Scientist: The target is a copper chaperone from Acetobacteraceae: MMRFTIENMNCGGCAKGVTATVKAADPSAEIEVQLDRKEITVSGGRTDSDALRGALQAAGWKAETAPA

The starting antibody Fv, numbered sequentially along each chain, is: VH: QVQLVQSGAEVKKPGSSVKVSCKASGYTSTRAFVSWVRQAPGQGLEYLGIIFLATLYANYNEKFKGRVTITADKSTSTAYMELSSLRSEDTAVYYCARLEFSSSRSGIEPEVWGQGTMVTVSS VL: DVVMTQSPLSLPVTLGQPASISCRSSQSDDDDYPVPNFYWFQQRPGQSPRRLIYKGSNRDSGVPDRFSGSGSGTDFTLKISRVEAEDVGVYYCMQTILLIQTFGQGTKLEIK

Modelled complex:
Amino acid sequence: MMRFTIENMNCGGCAKGVTATVKAADPSAEIEVQLDRKEITVSGGRTDSDALRGALQAAGWKAETAPA
Amino acid sequence: QVQLVQSGAEVKKPGSSVKVSCKASGYTSTRAFVSWVRQAPGQGLEYLGIIFLATLYANYNEKFKGRVTITADKSTSTAYMELSSLRSEDTAVYYCARLEFSSSRSGIEPEVWGQGTMVTVSS
Amino acid sequence: DVVMTQSPLSLPVTLGQPASISCRSSQSDDDDYPVPNFYWFQQRPGQSPRRLIYKGSNRDSGVPDRFSGSGSGTDFTLKISRVEAEDVGVYYCMQTILLIQTFGQGTKLEIK
């Protein structure tokens, strides 16, 4: 299970965009979004946290890995 | 140092398909994207789509969705772009480009481009 | 639907003088979108494009320090402090949002 903080995830539309980015990089991943805390948790996928952070950052999200 | 070598030039008839290959040489990882971009003669750059090498899932420019298929083969370090139902306006140089992201640092690796593949569609 | 607009489209410059290229995104700046990443590419005559600047202002490895990127929001600028002969070519800005890449029309830099 991976956790990220996403500094620029400010709204519901942003949360959908983050979800779409994660699914584009790894369709098998399951994502939960905690918009109030600007956090996501990702499980069940086939990639690691550094690779997924890279994908999120490439899509324009200010994502950093967070303690589990 | 990663280098991208693309397949050779192709001449195609309208209605046919083309598949361009892009082979990475040198040390490579699956923590990368490969994107495809084309350039019609005398024109600017146009994005076709991108593949995430860790999962082999691709995303496409909506303009080309349904005609473009992007794949990759990890065992040969080769990405492919196939464009179907070719038209004369698909005449262009097709480029692959690779972006790697660091696993041990927060840095982004330099983007590398292939040499381009000229595809000419004429009747 | 995003359009990237470069200015100027043609840029004749005297050798050794500065050059400046601007790029503007038509993307809405409302809060429903991620912050776009901005890039600058150079395409020398007969060559593939080469990335110069990533994420707005970061110089790529091996890019001379006479190249700099700046800007915020939807407006970005590439500057060359002193143009050299090898700088001839076409310069493209590019934006990424949700993995979609959108290029500007290009700016042709020439030595006059």

All structures and binding effects here are computed predictions, so experiments might show something different.

For the first step, how does heavy-chain F52W with light-chain V35S+L98M compare with this baseline?

Colleague: It probably underperforms the baseline. In CDR-H2, F52 lies against the target's helical alanines A25, A51 and A55. The bulkier tryptophan keeps only A25, though it adds a hydrogen bond to that backbone, and nearby heavy-chain T55 and Y57 lose their packing against target D26 and P27. In CDR-L1, serine only grazes target N8, where valine rested, while methionine in CDR-L3 preserves leucine's contacts. A poorer CDR-H2 fit is plausible, but isn't isolated.

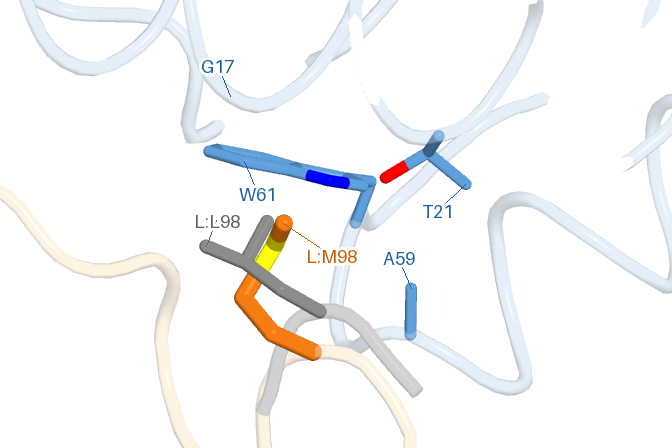
Light-chain L98M, with the old side chain in gray, the new one in orange, and target G17, T21, A59 and W61 in blue. In every panel, a dashed line is a polar contact in that particular model; only those that persist from model to model count as bonds in the text.

Scientist: Does heavy-chain F33D with light-chain D32G+V35K compromise recognition of the target?

Colleague: Yes, predicted recognition suffers severely. Heavy-chain F33, in CDR-H1, covers target A55 and A58, whose methyl groups offer aspartate no polar partner. In CDR-L1, D32 skims target C11, G13 and C14, and V35 meets N8. The variant cannot be placed reliably, so its new contacts are unknown.

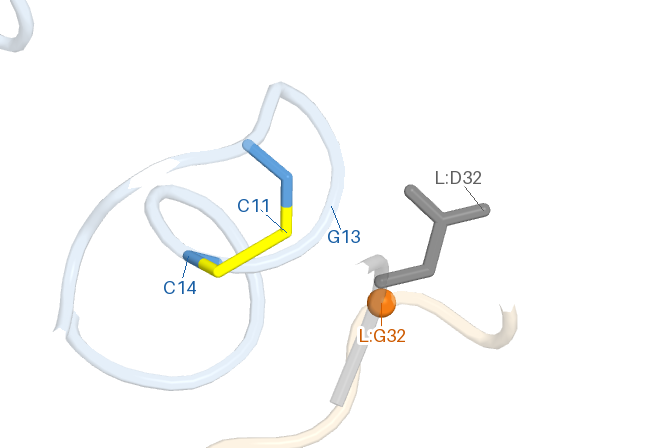
Light-chain D32G beside target C11, G13 and C14.

Scientist: Would heavy-chain F33D+F52D be preferred over the baseline for engaging the target?

Colleague: No, the baseline is predicted to bind far better. Together these rings cover target A25, A51, A55 and A58. No dependable pose emerges with the aspartates, presumably because burying negative charges against alanines means shedding water with little in return.

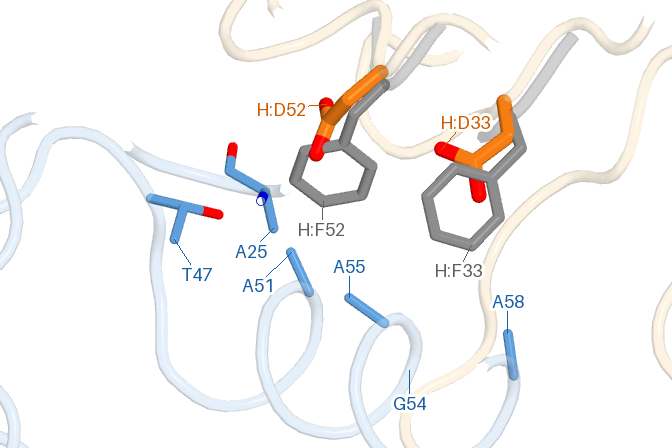
Heavy-chain F33D+F52D, overlaid on the baseline pose, near target A25, A51, A55 and A58.

Scientist: Evaluate heavy-chain S102A with light-chain K55I+I97R against the baseline.

Colleague: It probably underperforms by a wide margin. The original residues, in CDR-H3, CDR-L2 and CDR-L3, only brush target R53, Q57 and A59, respectively. The variant's placement is uncertain, and such faint contacts don't explain so large a loss.

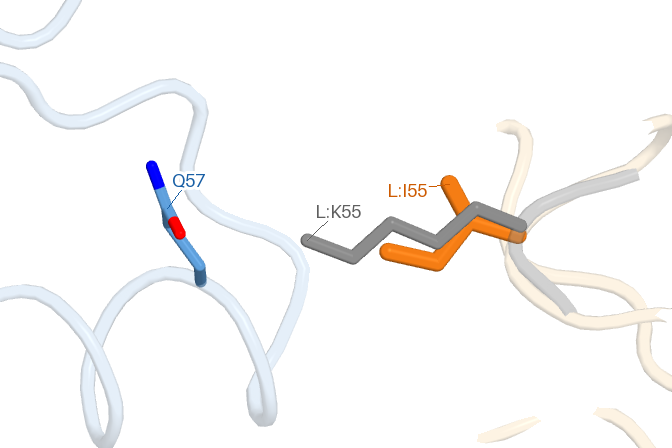
Light-chain K55I, overlaid on the baseline pose, beside target Q57.

Scientist: Does heavy-chain T55S with light-chain L99F compromise recognition?

Colleague: No, recognition is predicted to improve, and this becomes the baseline. In CDR-L3, L99 rests against target A59, whereas phenylalanine spans T21, A24, A55 and A58. A broad ring seems well suited to bridging helices lined with small side chains.

In CDR-H2, serine keeps threonine's hydrogen bond to the target's A25 backbone, and its own backbone bonds to R46. Elsewhere, heavy-chain A54 meets target T47, the heavy-chain S102 backbone bonds to target R53, and light-chain L98 trades target G17 for T21. Either mutation could contribute.

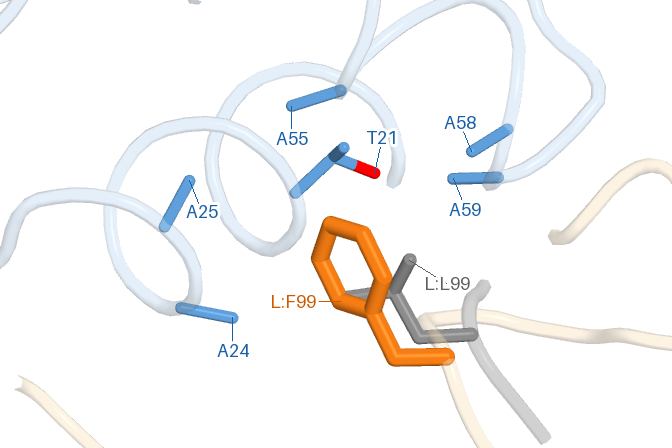
Light-chain L99F among target T21, A24, A55, A58 and A59.

Scientist: Would heavy-chain S102T+I108V be preferred over this new baseline?

Colleague: No, they are expected to bind about equally, so the baseline stays. Both positions are in CDR-H3. Residue 102 bonds to target R53 through its backbone, which threonine does just as serine did, and neither side chain at 108 steadily touches the target. Heavy-chain F101 loses contact with target A51 at no evident cost.

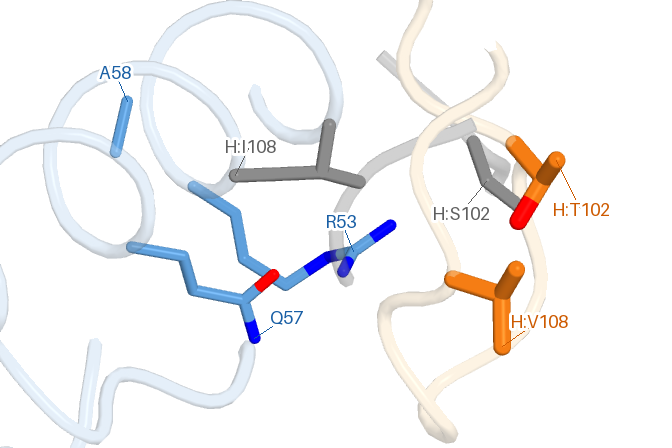
Heavy-chain S102T+I108V with target R53, Q57 and A58.

Scientist: How does heavy-chain F52K with light-chain Y39M+L98K compare with the baseline?

Colleague: It probably performs far worse. Heavy-chain F52 now lies against target A25 and A55, light-chain L98 against target A20 and T21, and light-chain Y39, in CDR-L1, just reaches target A58. The variant has no trustworthy pose. Charged lysines probably suit those largely nonpolar patches poorly, although losing the tyrosine may also matter.

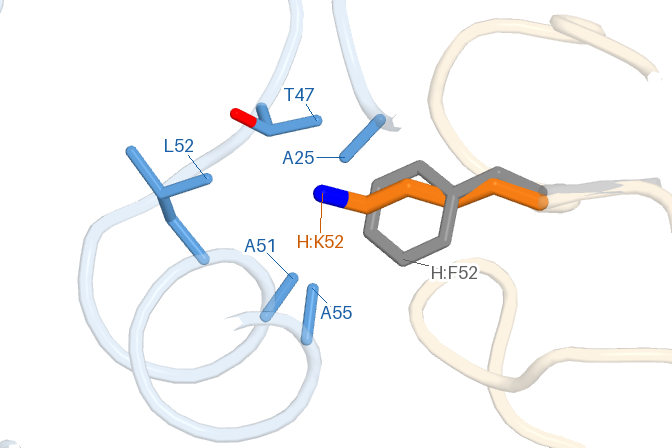
Heavy-chain F52K, overlaid on the baseline pose, near target A25, A51 and A55.

Scientist: Does heavy-chain R31N with light-chain K55T compromise recognition?

Colleague: Yes, modelled recognition is weaker. In CDR-H1, R31 forms salt bridges with target D48 and D50. Neutral asparagine retains only the contact with target A51. Light-chain K55 merely grazes target Q57, and threonine makes no lasting contact, so the lost charge pairing is the likelier cause.

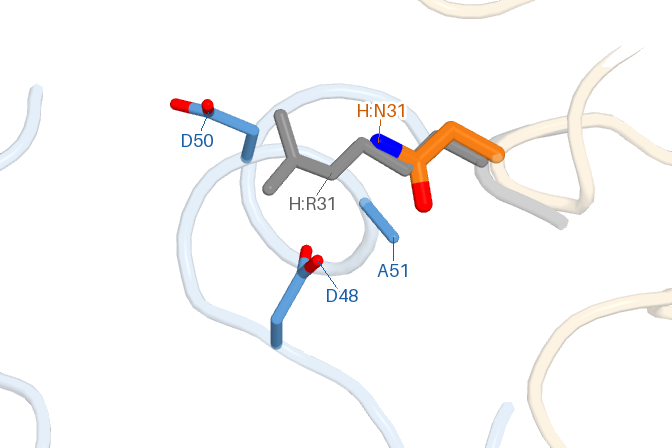
Heavy-chain R31N beside target D48, D50 and A51.

Scientist: Would heavy-chain Y57F with light-chain P34N+V35R be preferred for engaging the target?

Colleague: Yes, it is predicted to bind better and becomes the baseline. In CDR-H2, phenylalanine keeps tyrosine's contact with target P27 and adds S28 and R46. In CDR-L1, V35 only skims the target, while arginine settles against its G60 and W61, perhaps because a long side chain with a flat end can lie along tryptophan. Asparagine gives up proline's faint touch on target W61. The individual contributions can't be separated.

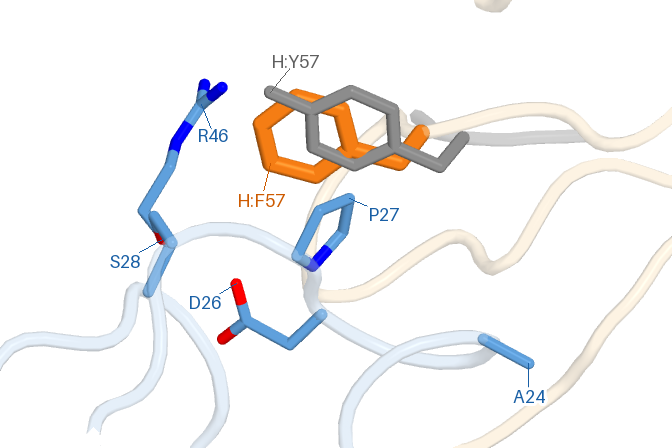
Heavy-chain Y57F near target P27, S28 and R46.

Scientist: Evaluate how heavy-chain F33L+S55T+F57Y+E109Q affects the binder.

Colleague: It probably outperforms the baseline, and all four mutations carry forward. In CDR-H3, E109 hardly reaches target Q57 and A58. Glutamine sits against A58 and hydrogen-bonds to the target's G54 backbone, plausibly because its amide can donate a hydrogen bond where charged glutamate cannot.

Heavy-chain 55 and 57 return to their starting residues, keeping target A25, D26 and P27 but giving up S28 and R46. Heavy-chain F33 has no stable contact by this stage, nor does leucine. Glutamine offers the clearest explanation, though this step doesn't isolate it.

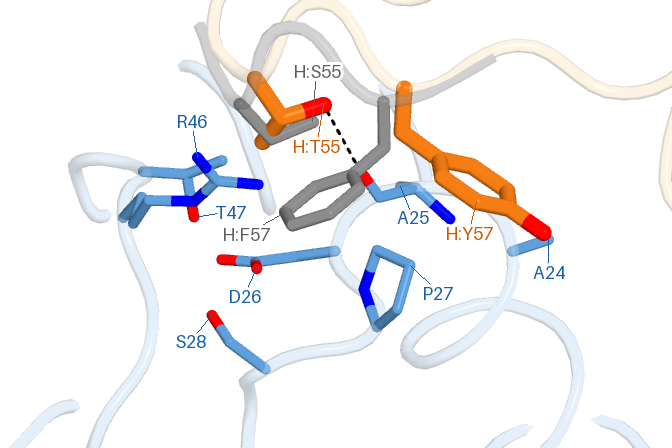
Heavy-chain S55T+F57Y with target A25, D26, P27, S28 and R46.

Scientist: Does heavy-chain F52Y+Y57W with light-chain K55S+L98Y compromise recognition?

Colleague: Yes, predicted recognition drops sharply. In the baseline, heavy-chain F52 and Y57 cover target A24, A25 and P27, light-chain K55 bonds to the target's Q57 backbone, and light-chain L98 meets target A20. No reliable arrangement emerges for the variant. The larger aromatics may crowd these close contacts, and serine may be too short to replace lysine's bond.

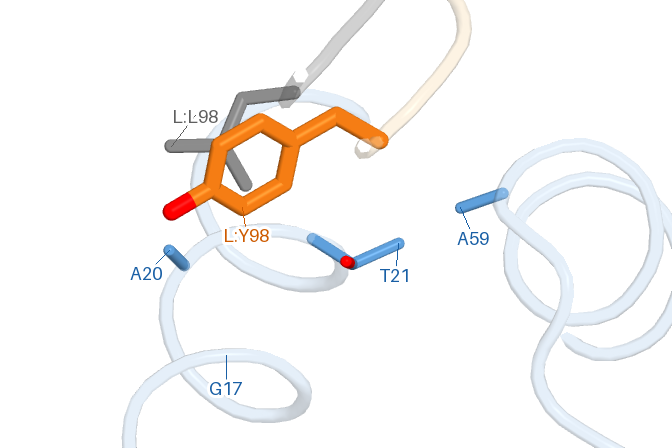
Light-chain L98Y near target G17, A20, T21 and A59.

Scientist: Would heavy-chain F52V+Y57W be preferred over the baseline?

Colleague: No, the baseline is expected to bind much better. Valine may be too short to cover target A24 and A25 as phenylalanine does, and tryptophan may fit awkwardly against target P27. With the variant's pose unresolved, either CDR-H2 mutation could be responsible.

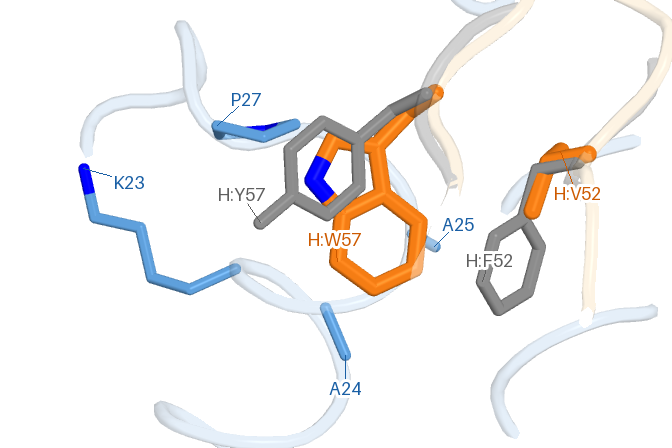
Heavy-chain F52V+Y57W, overlaid on the baseline pose, near target A24, A25 and P27.

Scientist: How does heavy-chain T55V with light-chain D32S+N34G+R35K compare?

Colleague: It probably falls far below the baseline, and the modelled pose changes. Valine resembles threonine in shape but lacks a hydroxyl. The bond to the target's A25 backbone disappears, and valine lies against A20 and K23 instead. In CDR-L1, lysine loses arginine's contact with target W61, serine picks up target Q57, and position 34 stays unengaged. The lost contacts may have helped orient the antibody.

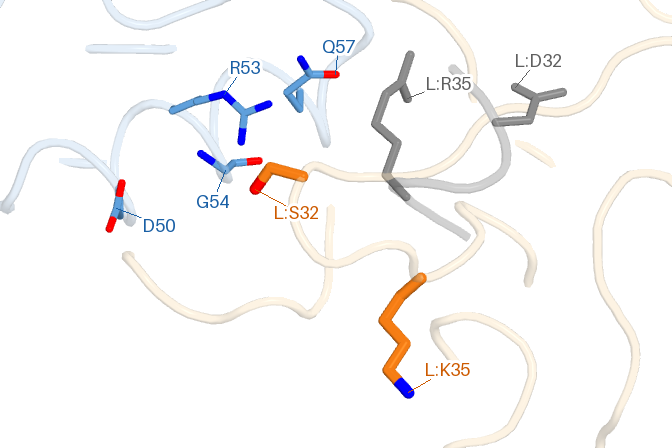
Light-chain D32S+R35K, with the old binder overlaid on the new pose, near target D50, R53, G54 and Q57.

Scientist: Does heavy-chain R31H+F52S with light-chain R35T compromise recognition?

Colleague: Yes, the predicted loss is large, and the variant has no settled pose. Mostly neutral histidine is unlikely to keep arginine's salt bridge with target D48. Serine offers little to replace the ring on target A24 and A25, and threonine probably falls short of target W61. Several parts of the interface may weaken at once.

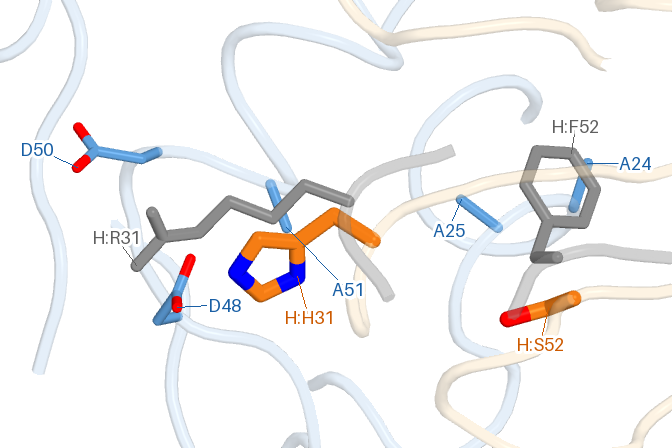
Heavy-chain R31H+F52S, overlaid on the baseline pose, near target A24, A25, D48 and D50.

Scientist: Would light-chain D31M+F99L be preferred for engaging the target?

Colleague: No, the baseline is predicted to bind better. Leucine keeps target A58 and A59 but loses the ring's reach to T21, A24 and A55. Heavy-chain Q109 also slips off target A58, while heavy-chain R105 gains target E64. Neither residue at light-chain 31, in CDR-L1, makes a steady contact, so the missing ring is the likelier cause.

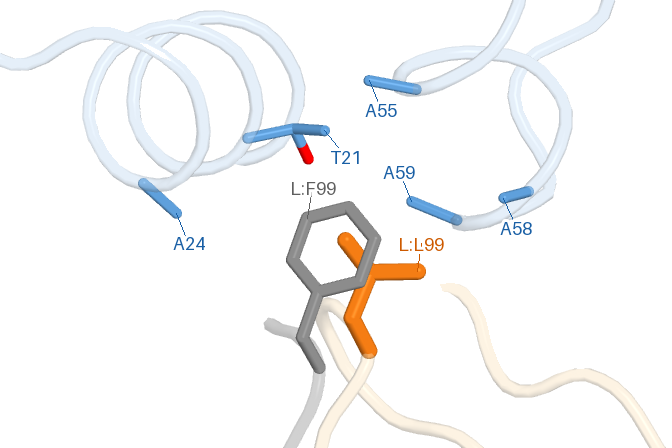
Light-chain F99L among target T21, A24, A55, A58 and A59.

Scientist: Evaluate heavy-chain T55V with light-chain L98Q against the baseline.

Colleague: It probably underperforms badly, and its contacts can't be assigned with confidence. Valine removes the hydroxyl that likely bonds to the target's A25 backbone, while glutamine puts a polar amide where leucine meets target A20. Each seems a chemical mismatch for its site.

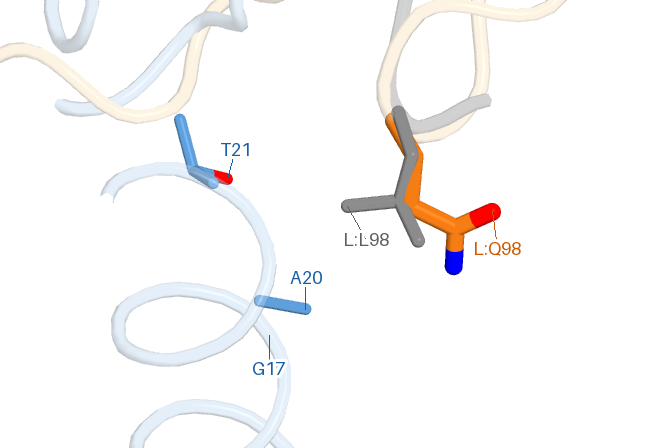
Light-chain L98Q, overlaid on the baseline pose, near target G17, A20 and T21.

Scientist: Does heavy-chain T55V with light-chain N34P+L98G+F99H compromise recognition?

Colleague: Yes, computed recognition is much poorer. Heavy-chain 55 leaves target A25 and D26 for R46. In CDR-L3, glycine loses leucine's contact with target A20 and only brushes T21 and A59, while histidine keeps just T21 from phenylalanine's broad footprint. Light-chain 34 remains unengaged. Lost nonpolar coverage probably compounds the missing hydrogen bond.

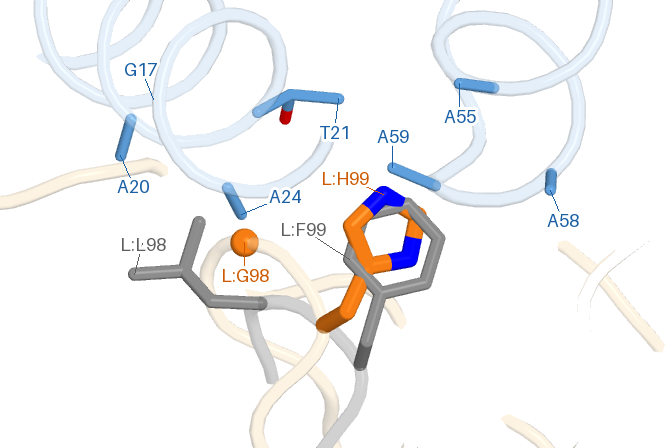
Light-chain L98G+F99H with target A20, T21, A24, A55, A58 and A59.

Scientist: Would heavy-chain Q109E with light-chain N34I be preferred over the baseline?

Colleague: No, the baseline is expected to bind better. Glutamate loses glutamine's hydrogen bond to the target's G54 backbone and only skims Q57 and A58. Neither residue at light-chain 34 holds a contact, which points toward the glutamine amide mattering, though an indirect effect of isoleucine remains possible.

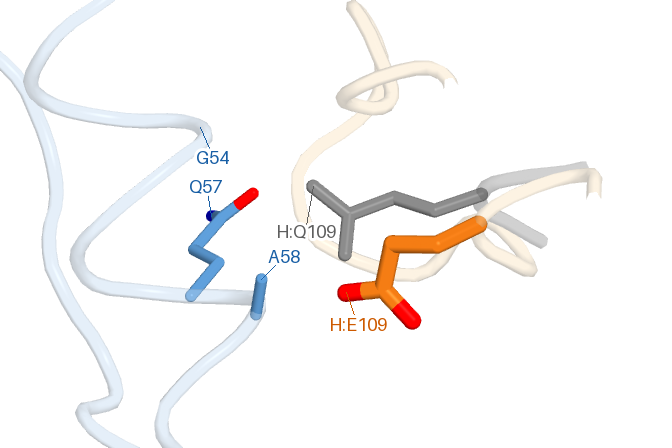
Heavy-chain Q109E beside target G54, Q57 and A58.

Scientist: Which design ranks best overall?

Colleague: The baseline from step ten, which is predicted to bind far better than the start and has a confidently modelled interface. It differs from the start by heavy-chain F33L+E109Q and light-chain P34N+V35R+L99F.

Its sequence is: VH: QVQLVQSGAEVKKPGSSVKVSCKASGYTSTRALVSWVRQAPGQGLEYLGIIFLATLYANYNEKFKGRVTITADKSTSTAYMELSSLRSEDTAVYYCARLEFSSSRSGIQPEVWGQGTMVTVSS VL: DVVMTQSPLSLPVTLGQPASISCRSSQSDDDDYNRPNFYWFQQRPGQSPRRLIYKGSNRDSGVPDRFSGSGSGTDFTLKISRVEAEDVGVYYCMQTILFIQTFGQGTKLEIK

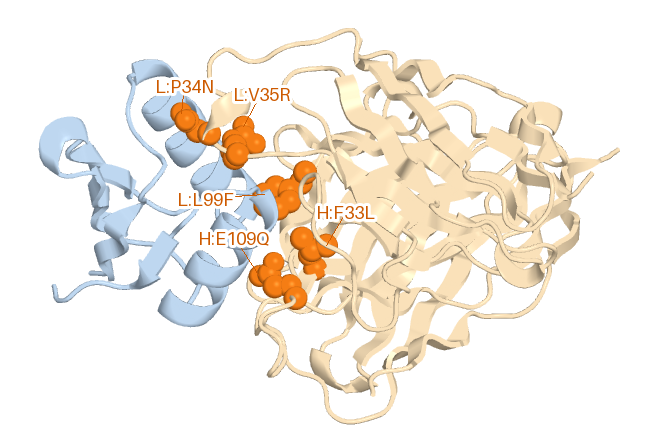
The whole final complex, with the target in pale blue, the binder in pale orange, and side chains that differ from the start as orange spheres.

Scientist: What does this target want from a binder?

Colleague: The predictions favor nonpolar side chains of suitable size across its alanine-rich helices. Light-chain F99 bridges the helices, light-chain L98 covers target A20, heavy-chain F52 covers target A24 and A25, and heavy-chain F101 lies over target A51, G54 and A55.

Around that core, they favor hydrogen-bond donors facing the target's backbone: heavy-chain T55 or a serine for A25, heavy-chain Q109 for G54, and light-chain K55 for Q57. At the edges, positively charged heavy-chain R31 pairs with target D48, long light-chain R35 lies against target W61, and tyrosine or phenylalanine at heavy-chain 57 meets target P27.

They disfavor charged or polar groups on the alanine patches, tryptophan at heavy-chain 52 or 57, smaller replacements for heavy-chain F52 or light-chain F99, and losing the hydroxyl at heavy-chain 55 or the amide at heavy-chain 109. Every step combines mutations, so each single-position preference remains an inference.